Scientist: The target is the antirestriction protein ArdR from Pseudomonadota, possibly a single domain of it: MTQLIEALRATATRWRAGNQEHPGGVVLVWEGEVYGWKNELRDPESERPGTYAVDKAGVVFKAEGGDNYNGAKAWVAVDPDGR

The starting binder is an antibody Fv: VH: EVQLQQSGPELVQPGASVKISCKTSGYPFIILYIHWVKQSHGKSLEWIGGINSYNGKTSYKQSFKDKATLTVDKSSSTAYMELNSLTSEDSAVYYCATGSSSYWGQGTLVTVSA VL: DILLTQSPAILSVSPGERVSFSCRASQSVRRFLHWFQQRINGSPRLLIEYASVLHSGIPSRFSGSGSGTDFTLTINSVESEDIADYYCQQFLFYPYTFGSGTKLEIK

Here is the predicted structure of the unmutated complex.
Amino acid sequence: MTQLIEALRATATRWRAGNQEHPGGVVLVWEGEVYGWKNELRDPESERPGTYAVDKAGVVFKAEGGDNYNGAKAWVAVDPDGR
Amino acid sequence: EVQLQQSGPELVQPGASVKISCKTSGYPFIILYIHWVKQSHGKSLEWIGGINSYNGKTSYKQSFKDKATLTVDKSSSTAYMELNSLTSEDSAVYYCATGSSSYWGQGTLVTVSA
Amino acid sequence: DILLTQSPAILSVSPGERVSFSCRASQSVRRFLHWFQQRINGSPRLLIEYASVLHSGIPSRFSGSGSGTDFTLTINSVESEDIADYYCQQFLFYPYTFGSGTKLEIK
């Protein structure tokens, strides 16, 4: 989990360095690759369960609940030690 | 730059098995999903399955569940697909790709000769 | 499994013409559809991501539109290098599926 979170943070940081017109917010990652950005953590139903979001501070969130057809139910912070 | 380098072409007899490799570089392997795709000559692309490089969890198209086995080796940043019990219907080019399909391997030609 | 129907099977156009490729899904895939180009002897090349986002490094003459079940890839002025097969792919539900392809020919 810690190694995965560190890799997600590094990926998001690299994306932000090349996309400085999108400050703050969250970087969206699906199956290991950045596909988007939102100005704030919102609208989990727009994303599939298992999507990651990484904020400017490096906090990682995971879209949980729901299904691929209807989208996720919530963004849940990922605990670096196990969640 | 991200690269997916596949192993070279295979010429094999019916009933044999092959193991195709897909080595990644230029991207954190641990966060990737690696997907495998079959393309028979002159035909469309067919998704075989995918594997989560972090935990090794697999998903397969039902028709490939007994044909293909996907694995990863994190230490070498390499994904593998083993095809068993080969028949002429398995002759195709096989690709690996990242989960977003932004990056594709060069393809591995498998020819199953009678 | 979600069926993707591409039409027509073959498009034959002159250089500089505008061309559109159709992809229809048997059920909604929302925006989770990619378009690929495959030249003879080449690997698939991602053109359009998430129905409408131009992939990095792809010429701006390519564009994508649609959501749900009906999707369109457009080349606004065809060039000879665009001779290829074009595929759509849905990636919302496993198994991921591809359309049967549309072959672009240049007169």

How does it sit?

Colleague: I'll call the heavy chain HC and the light chain LC, numbering each sequentially. The structures are computed, and each effect comes from comparing predicted interfaces, with nothing measured.

HC Ile31 lies against the target's N-terminal helix at Leu4, Ala7, Leu8 and Thr11, with HC Tyr54 also on Leu4. Target Glu31 takes hydrogen bonds from both chains, while HC CDR3 bonds to target Glu33. LC Tyr50 rests on target Tyr35, LC Arg31 forms a salt bridge with target Glu47, and LC CDR1 and CDR3 cover the target's loop residues Arg48, Asn68 and Tyr69.

Scientist: Is the predicted effect of HC Tyr54Phe on affinity positive, negative, or null?

Colleague: Null. Removing this CDR2 hydroxyl costs a hydrogen bond to the backbone of target Met1, but the ring still covers target Leu4. That suggests the bond contributes little. We keep the starting design.

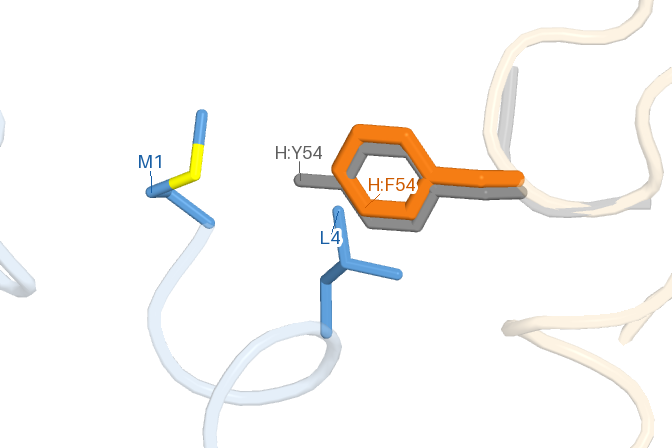
HC Tyr54Phe beside target Met1 and Leu4, with the old side chain gray, the new one orange and target residues blue. Here and below, any dashes link polar atoms that lie close in one sampled model; some don't hold up in repeat predictions, and the text doesn't count them.

Scientist: Would HC Ile31Arg + LC Tyr96Asn be expected to tighten or loosen the grip on the target?

Colleague: Loosen it greatly. The model can't place this binder reliably, so there are no new contacts to read. HC Ile31 fits a largely nonpolar helix face that probably suits a charge poorly, and LC Tyr96 bonds to target Glu31, which a shorter asparagine may not reach. Either swap could be responsible.

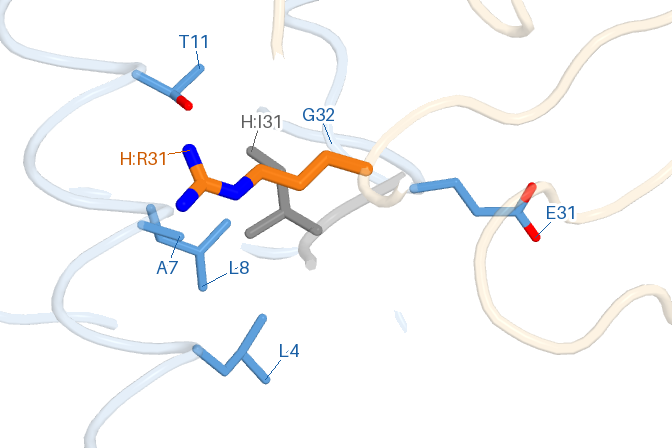
HC Ile31Arg with target Leu4, Ala7, Leu8, Thr11, Glu31 and Gly32.

Scientist: What's the predicted binding verdict on LC Phe32Tyr + LC Val53Thr?

Colleague: Favorable: stronger binding, and this becomes the working design. LC residue 32 lies against target Arg48 with either ring, and LC residue 53 makes no lasting contact before or after. Elsewhere, LC Ser28 and Leu92 pick up target Tyr69 and HC Leu32 meets target Gly32, while LC Tyr50 loses its bond to target Arg48. The loops may settle better, but I can't credit either swap alone.

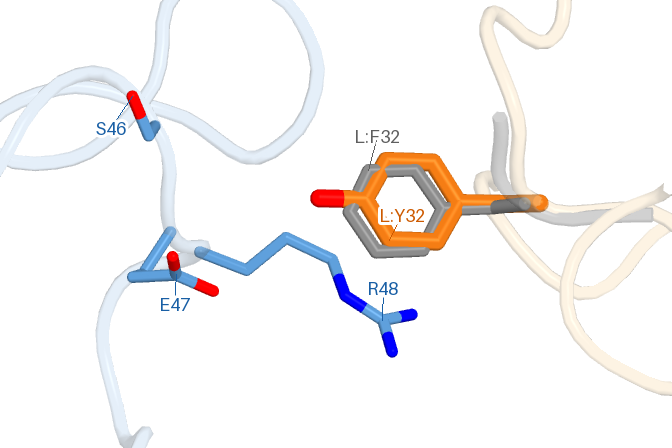
LC Phe32Tyr with target Ser46, Glu47 and Arg48.

Scientist: Does HC Ile31Tyr + LC Tyr50Val have a positive, negative, or null effect on computed affinity?

Colleague: Negative. HC Tyr31 reaches only target Ala7 and Ala10, giving up most of isoleucine's helix contacts and its backbone bond to target Gly32. HC Tyr27 also shifts from Gly32 toward target Thr11 and Arg14. LC Val50 still touches target Tyr35. The ring at HC 31 looks too bulky, though the LC swap may share the cost.

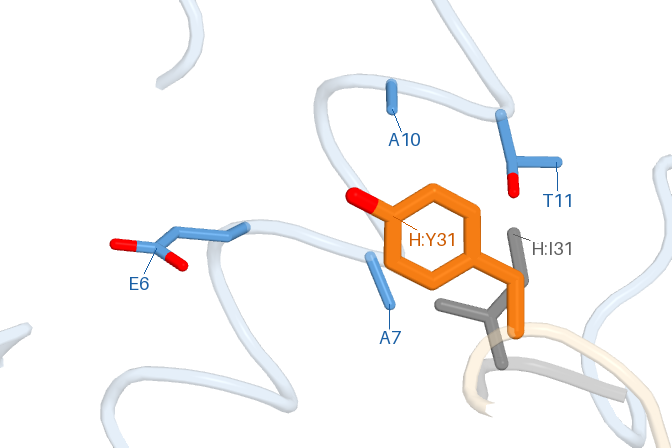
HC Ile31Tyr near target Glu6, Ala7, Ala10 and Thr11, with the old binder laid onto the new pose.

Scientist: Should HC Tyr33Val tighten or loosen the modelled grip?

Colleague: Tighten it, so valine joins the working design. It stays against target Glu31, although the backbone bond at this CDR1 position disappears, as does LC Tyr94's bond to the same glutamate. The contacts don't explain the gain. Perhaps a smaller side chain eases crowding.

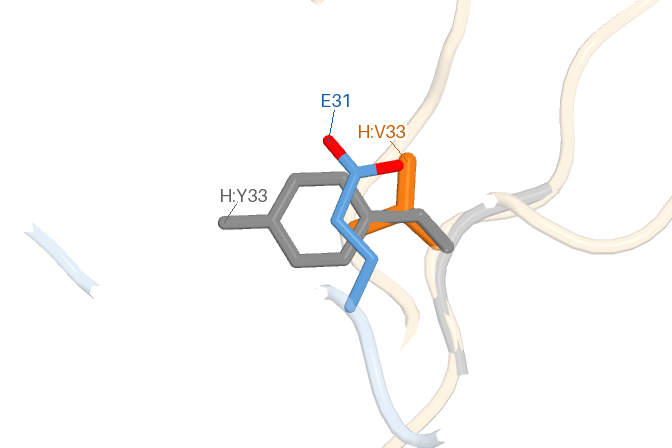
HC Tyr33Val beside target Glu31.

Scientist: What's the computed verdict on LC Phe91Asp + LC Tyr96Arg?

Colleague: Indifferent: no real change in binding, and neither swap is kept. In CDR3, LC Asp91 retains the backbone bond to target Arg48 and trades ring packing for a salt bridge. LC Arg96 pairs with target Glu31, which the tyrosine by now only grazes. Charges must shed water to pair up, which may cancel the benefit.

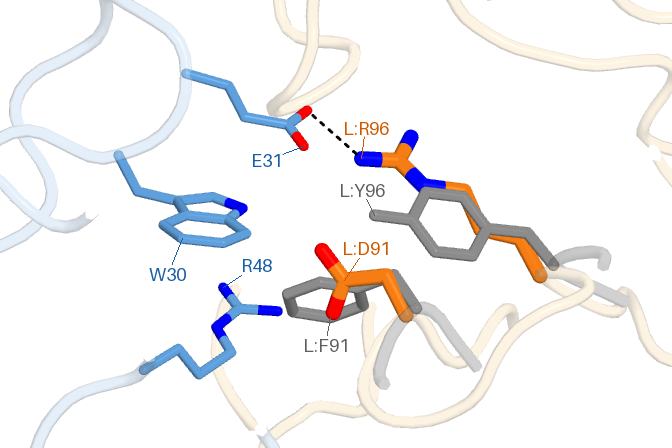
LC Phe91Asp + LC Tyr96Arg with target Trp30, Glu31 and Arg48.

Scientist: Is HC Ser100Arg + LC Tyr32Gly positive, negative, or null for predicted affinity?

Colleague: Strongly negative. HC Arg100 keeps serine's backbone bond to target Glu33 and extends to target Val34 and Tyr35, without forming a salt bridge. LC Gly32 leaves target Arg48 without that ring against it. Losing the ring is a plausible cause, but the arginine may also be a poor fit.

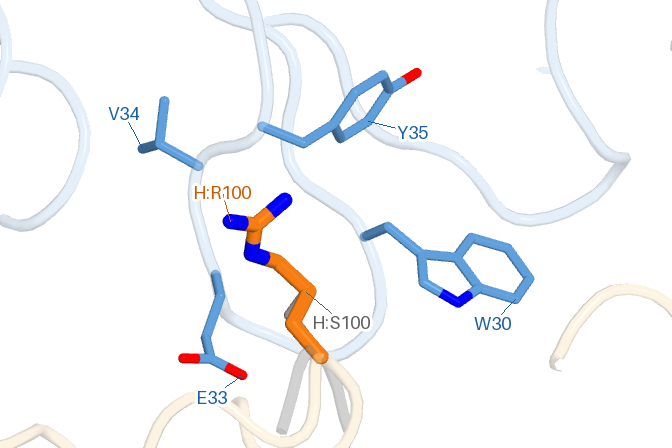
HC Ser100Arg with target Trp30, Glu33, Val34 and Tyr35.

Scientist: Would LC Tyr50Phe tighten or loosen the predicted hold?

Colleague: Loosen it. Both rings rest on target Tyr35, and LC Tyr94 even regains its bond to target Glu31. The hydroxyl on this CDR2 residue seems to matter, yet it has no steady hydrogen bond to the target in the working design, so the contacts leave the reason open.

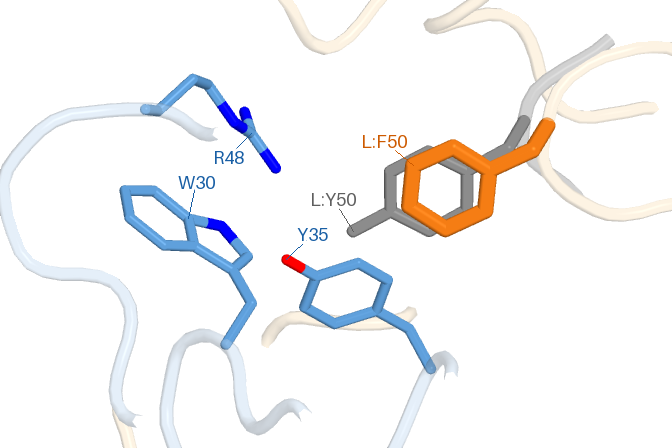
LC Tyr50Phe with target Trp30, Tyr35 and Arg48.

Scientist: How does the modelled binding verdict go for HC Gly99Pro?

Colleague: Unfavorable: weaker binding. Glycine only brushes target Glu31 and Glu33. Proline presses against Glu31, but neighboring HC Ser100 loses its packing with Glu33. Proline restricts the backbone and has no amide hydrogen, so it may keep CDR3 from wrapping that glutamate well.

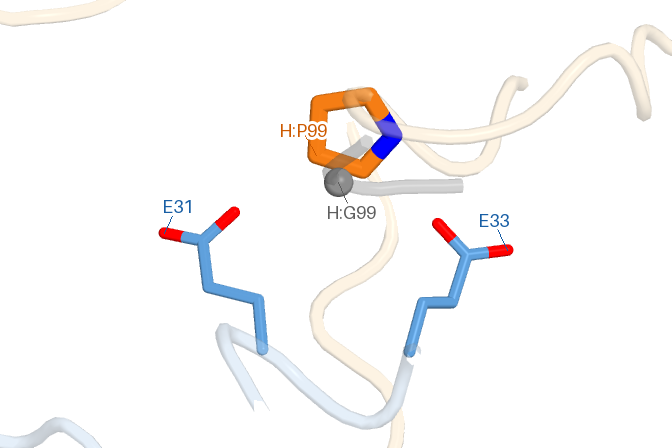
HC Gly99Pro with target Glu31 and Glu33.

Scientist: Positive, negative, or null: what is LC Tyr32Asp + LC Leu92Phe expected to do to affinity?

Colleague: Negative. LC Asp32 replaces ring contact with a salt bridge to target Arg48. LC Phe92 keeps leucine's contacts with target Arg48, Asn68 and Tyr69, but LC Ser28, Arg30 and Phe93 all stop leaning on Tyr69. The new charge pair apparently can't make up for the lost packing, whichever swap causes it.

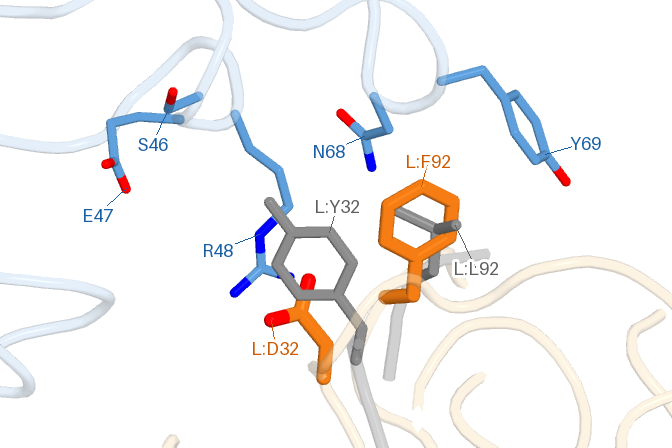
LC Tyr32Asp + LC Leu92Phe with target Ser46, Glu47, Arg48, Asn68 and Tyr69.

Scientist: In the model, does HC Tyr54Phe + LC Ser28Gly tighten or loosen the grip?

Colleague: Neither, likely. HC Phe54 again drops the bond to target Met1, while nestling against Met1 and Leu4. LC Gly28 gives up serine's hydrogen bond and most of its contact with target Tyr69. Both hydroxyls look dispensable, and the working design stands.

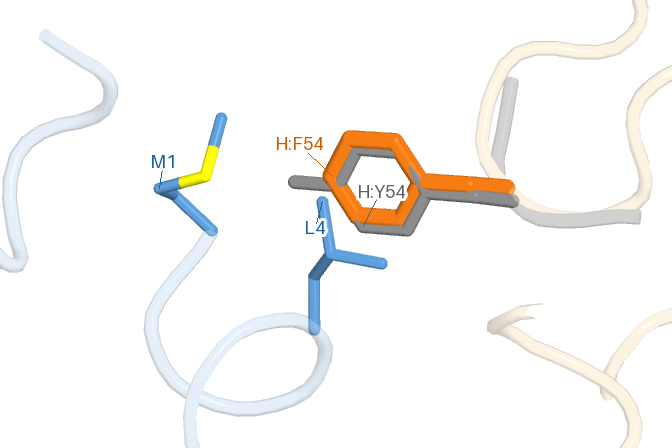
HC Tyr54Phe with target Met1 and Leu4.

Scientist: What binding verdict is predicted for HC Tyr27Leu + LC Arg30Leu?

Colleague: Indifferent: much the same, so neither is kept. HC Leu27 loses tyrosine's bond and packing at target Gly32 and merely skims target Arg14. LC Leu30 stays against target Tyr69 but can't bond to its backbone as arginine does. HC Tyr103 gains contact with target Glu33, which may offset those losses.

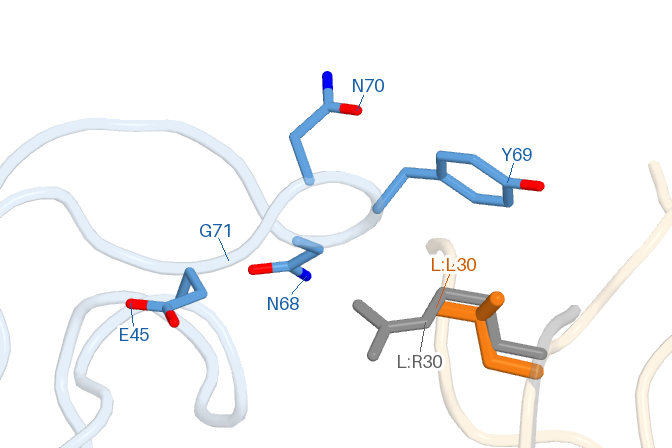
LC Arg30Leu with target Glu45, Asn68, Tyr69, Asn70 and Gly71.

Scientist: Is the modelled affinity effect of LC Tyr32Phe + LC Phe93Asn positive, negative, or null?

Colleague: Null, and the working design is unchanged. LC Phe32 keeps a ring on target Arg48, while LC Asn93 exchanges packing against target Tyr69 for a hydrogen bond to target Asn68. LC Arg30 also finds new backbone partners. Both designs that remove the ring at LC 32 fare worse, so the ring may matter more than its hydroxyl, though each includes another swap.

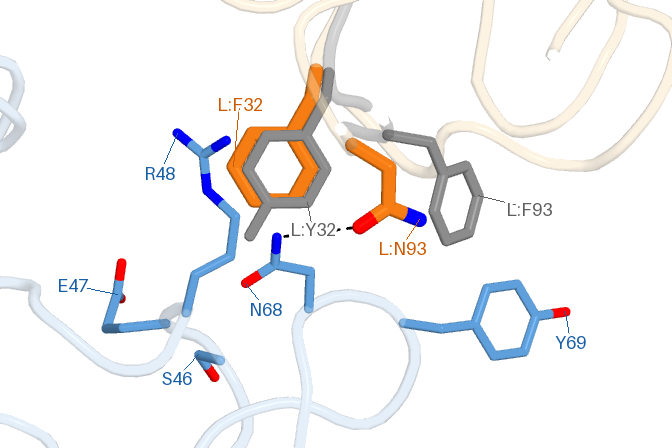
LC Tyr32Phe + LC Phe93Asn with target Ser46, Glu47, Arg48, Asn68 and Tyr69.

Scientist: Would you expect HC Tyr54Pro to tighten or loosen the grip?

Colleague: Loosen it sharply, by the prediction. Proline keeps neither the bond to target Met1 nor the contact with target Leu4. Since phenylalanine is tolerated here, the likely cost is the missing ring, perhaps along with a distorted CDR2 backbone.

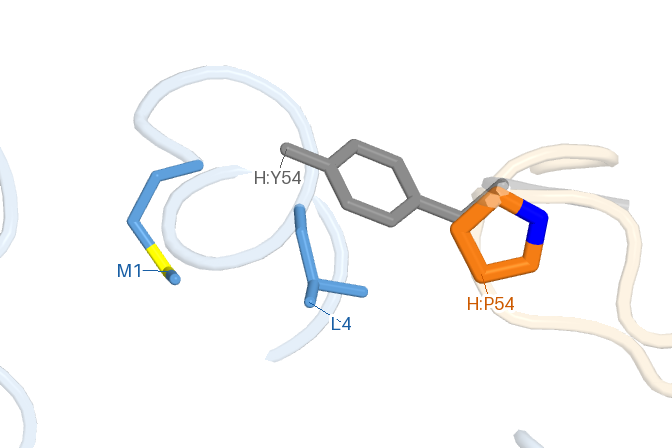
HC Tyr54Pro with target Met1 and Leu4.

Scientist: What's the computed binding verdict on LC Tyr50Ala?

Colleague: Unfavorable: weaker binding. Alanine hardly reaches target Tyr35. New hydrogen bonds appear elsewhere, but HC Ile31 slips off target Thr11 and LC CDR1 loses contacts with target Tyr69. Phenylalanine falls short here too, so the site seems to want the whole tyrosine.

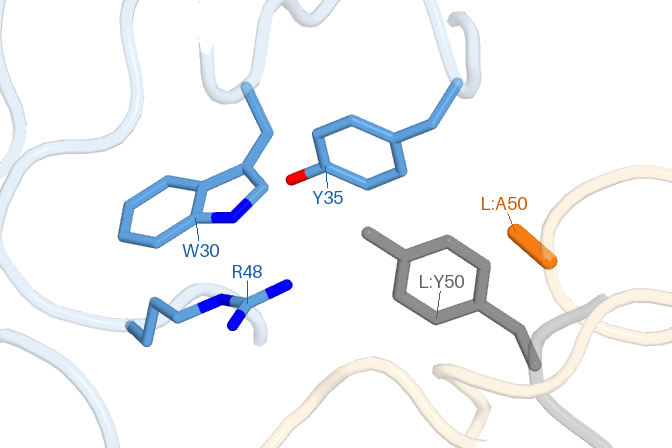
LC Tyr50Ala with target Trp30, Tyr35 and Arg48.

Scientist: Does HC Ser100Ile + LC Arg30Lys come out positive, negative, or null for predicted affinity?

Colleague: Positive, and both enter the working design. HC Ile100 keeps the backbone bond to target Glu33 and adds nonpolar contact with target Trp30 and Tyr35. The backbones of HC Ser101 and Ser102 now bond to Glu33 too, and HC Val33 regains the backbone bond to target Glu31. LC Lys30 holds target Tyr69 just as arginine does. Isoleucine against the aromatics is the likelier explanation, but no design separates the swaps.

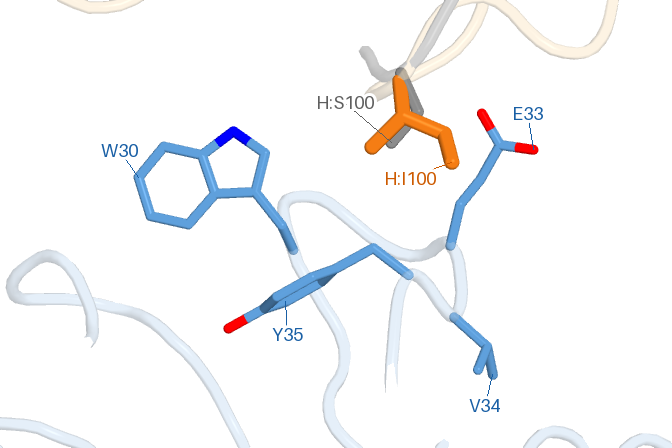
HC Ser100Ile with target Trp30, Glu33, Val34 and Tyr35.

Scientist: Which design is best overall?

Colleague: That one, carrying HC Tyr33Val + HC Ser100Ile + LC Arg30Lys + LC Phe32Tyr + LC Val53Thr. It is predicted to bind far better than the start, with a confidently modelled interface. Its sequence is: VH: EVQLQQSGPELVQPGASVKISCKTSGYPFIILVIHWVKQSHGKSLEWIGGINSYNGKTSYKQSFKDKATLTVDKSSSTAYMELNSLTSEDSAVYYCATGISSYWGQGTLVTVSA VL: DILLTQSPAILSVSPGERVSFSCRASQSVKRYLHWFQQRINGSPRLLIEYASTLHSGIPSRFSGSGSGTDFTLTINSVESEDIADYYCQQFLFYPYTFGSGTKLEIK

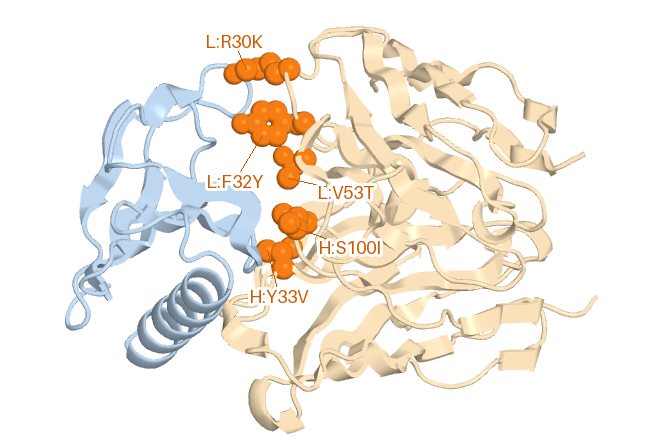
The whole final complex, with the target pale blue, the binder pale orange and side chains that differ from the start as orange spheres.

Scientist: So what does this target want from a binder?

Colleague: The predictions favor nonpolar and aromatic packing around a hydrogen-bonded center. On the target's helix, that means isoleucine at HC 31 and a ring at HC 54. Around target Glu31 and Glu33, they favor a compact valine at HC 33, glycine at HC 99 and a CDR3 backbone free to donate hydrogen bonds. Target Trp30 and Tyr35 appear to suit isoleucine at HC 100, with tyrosine specifically at LC 50. Target Arg48 seems to prefer a ring at LC 32. HC 27 and LC 28, 30 and 93 look more forgiving.

They argue against proline at HC 54 or 99 and, less certainly because those swaps come in pairs, against bulk or charge at HC 31 and arginine at HC 100. Trading a ring for a salt bridge to target Arg48 brings no predicted gain in either design that does it.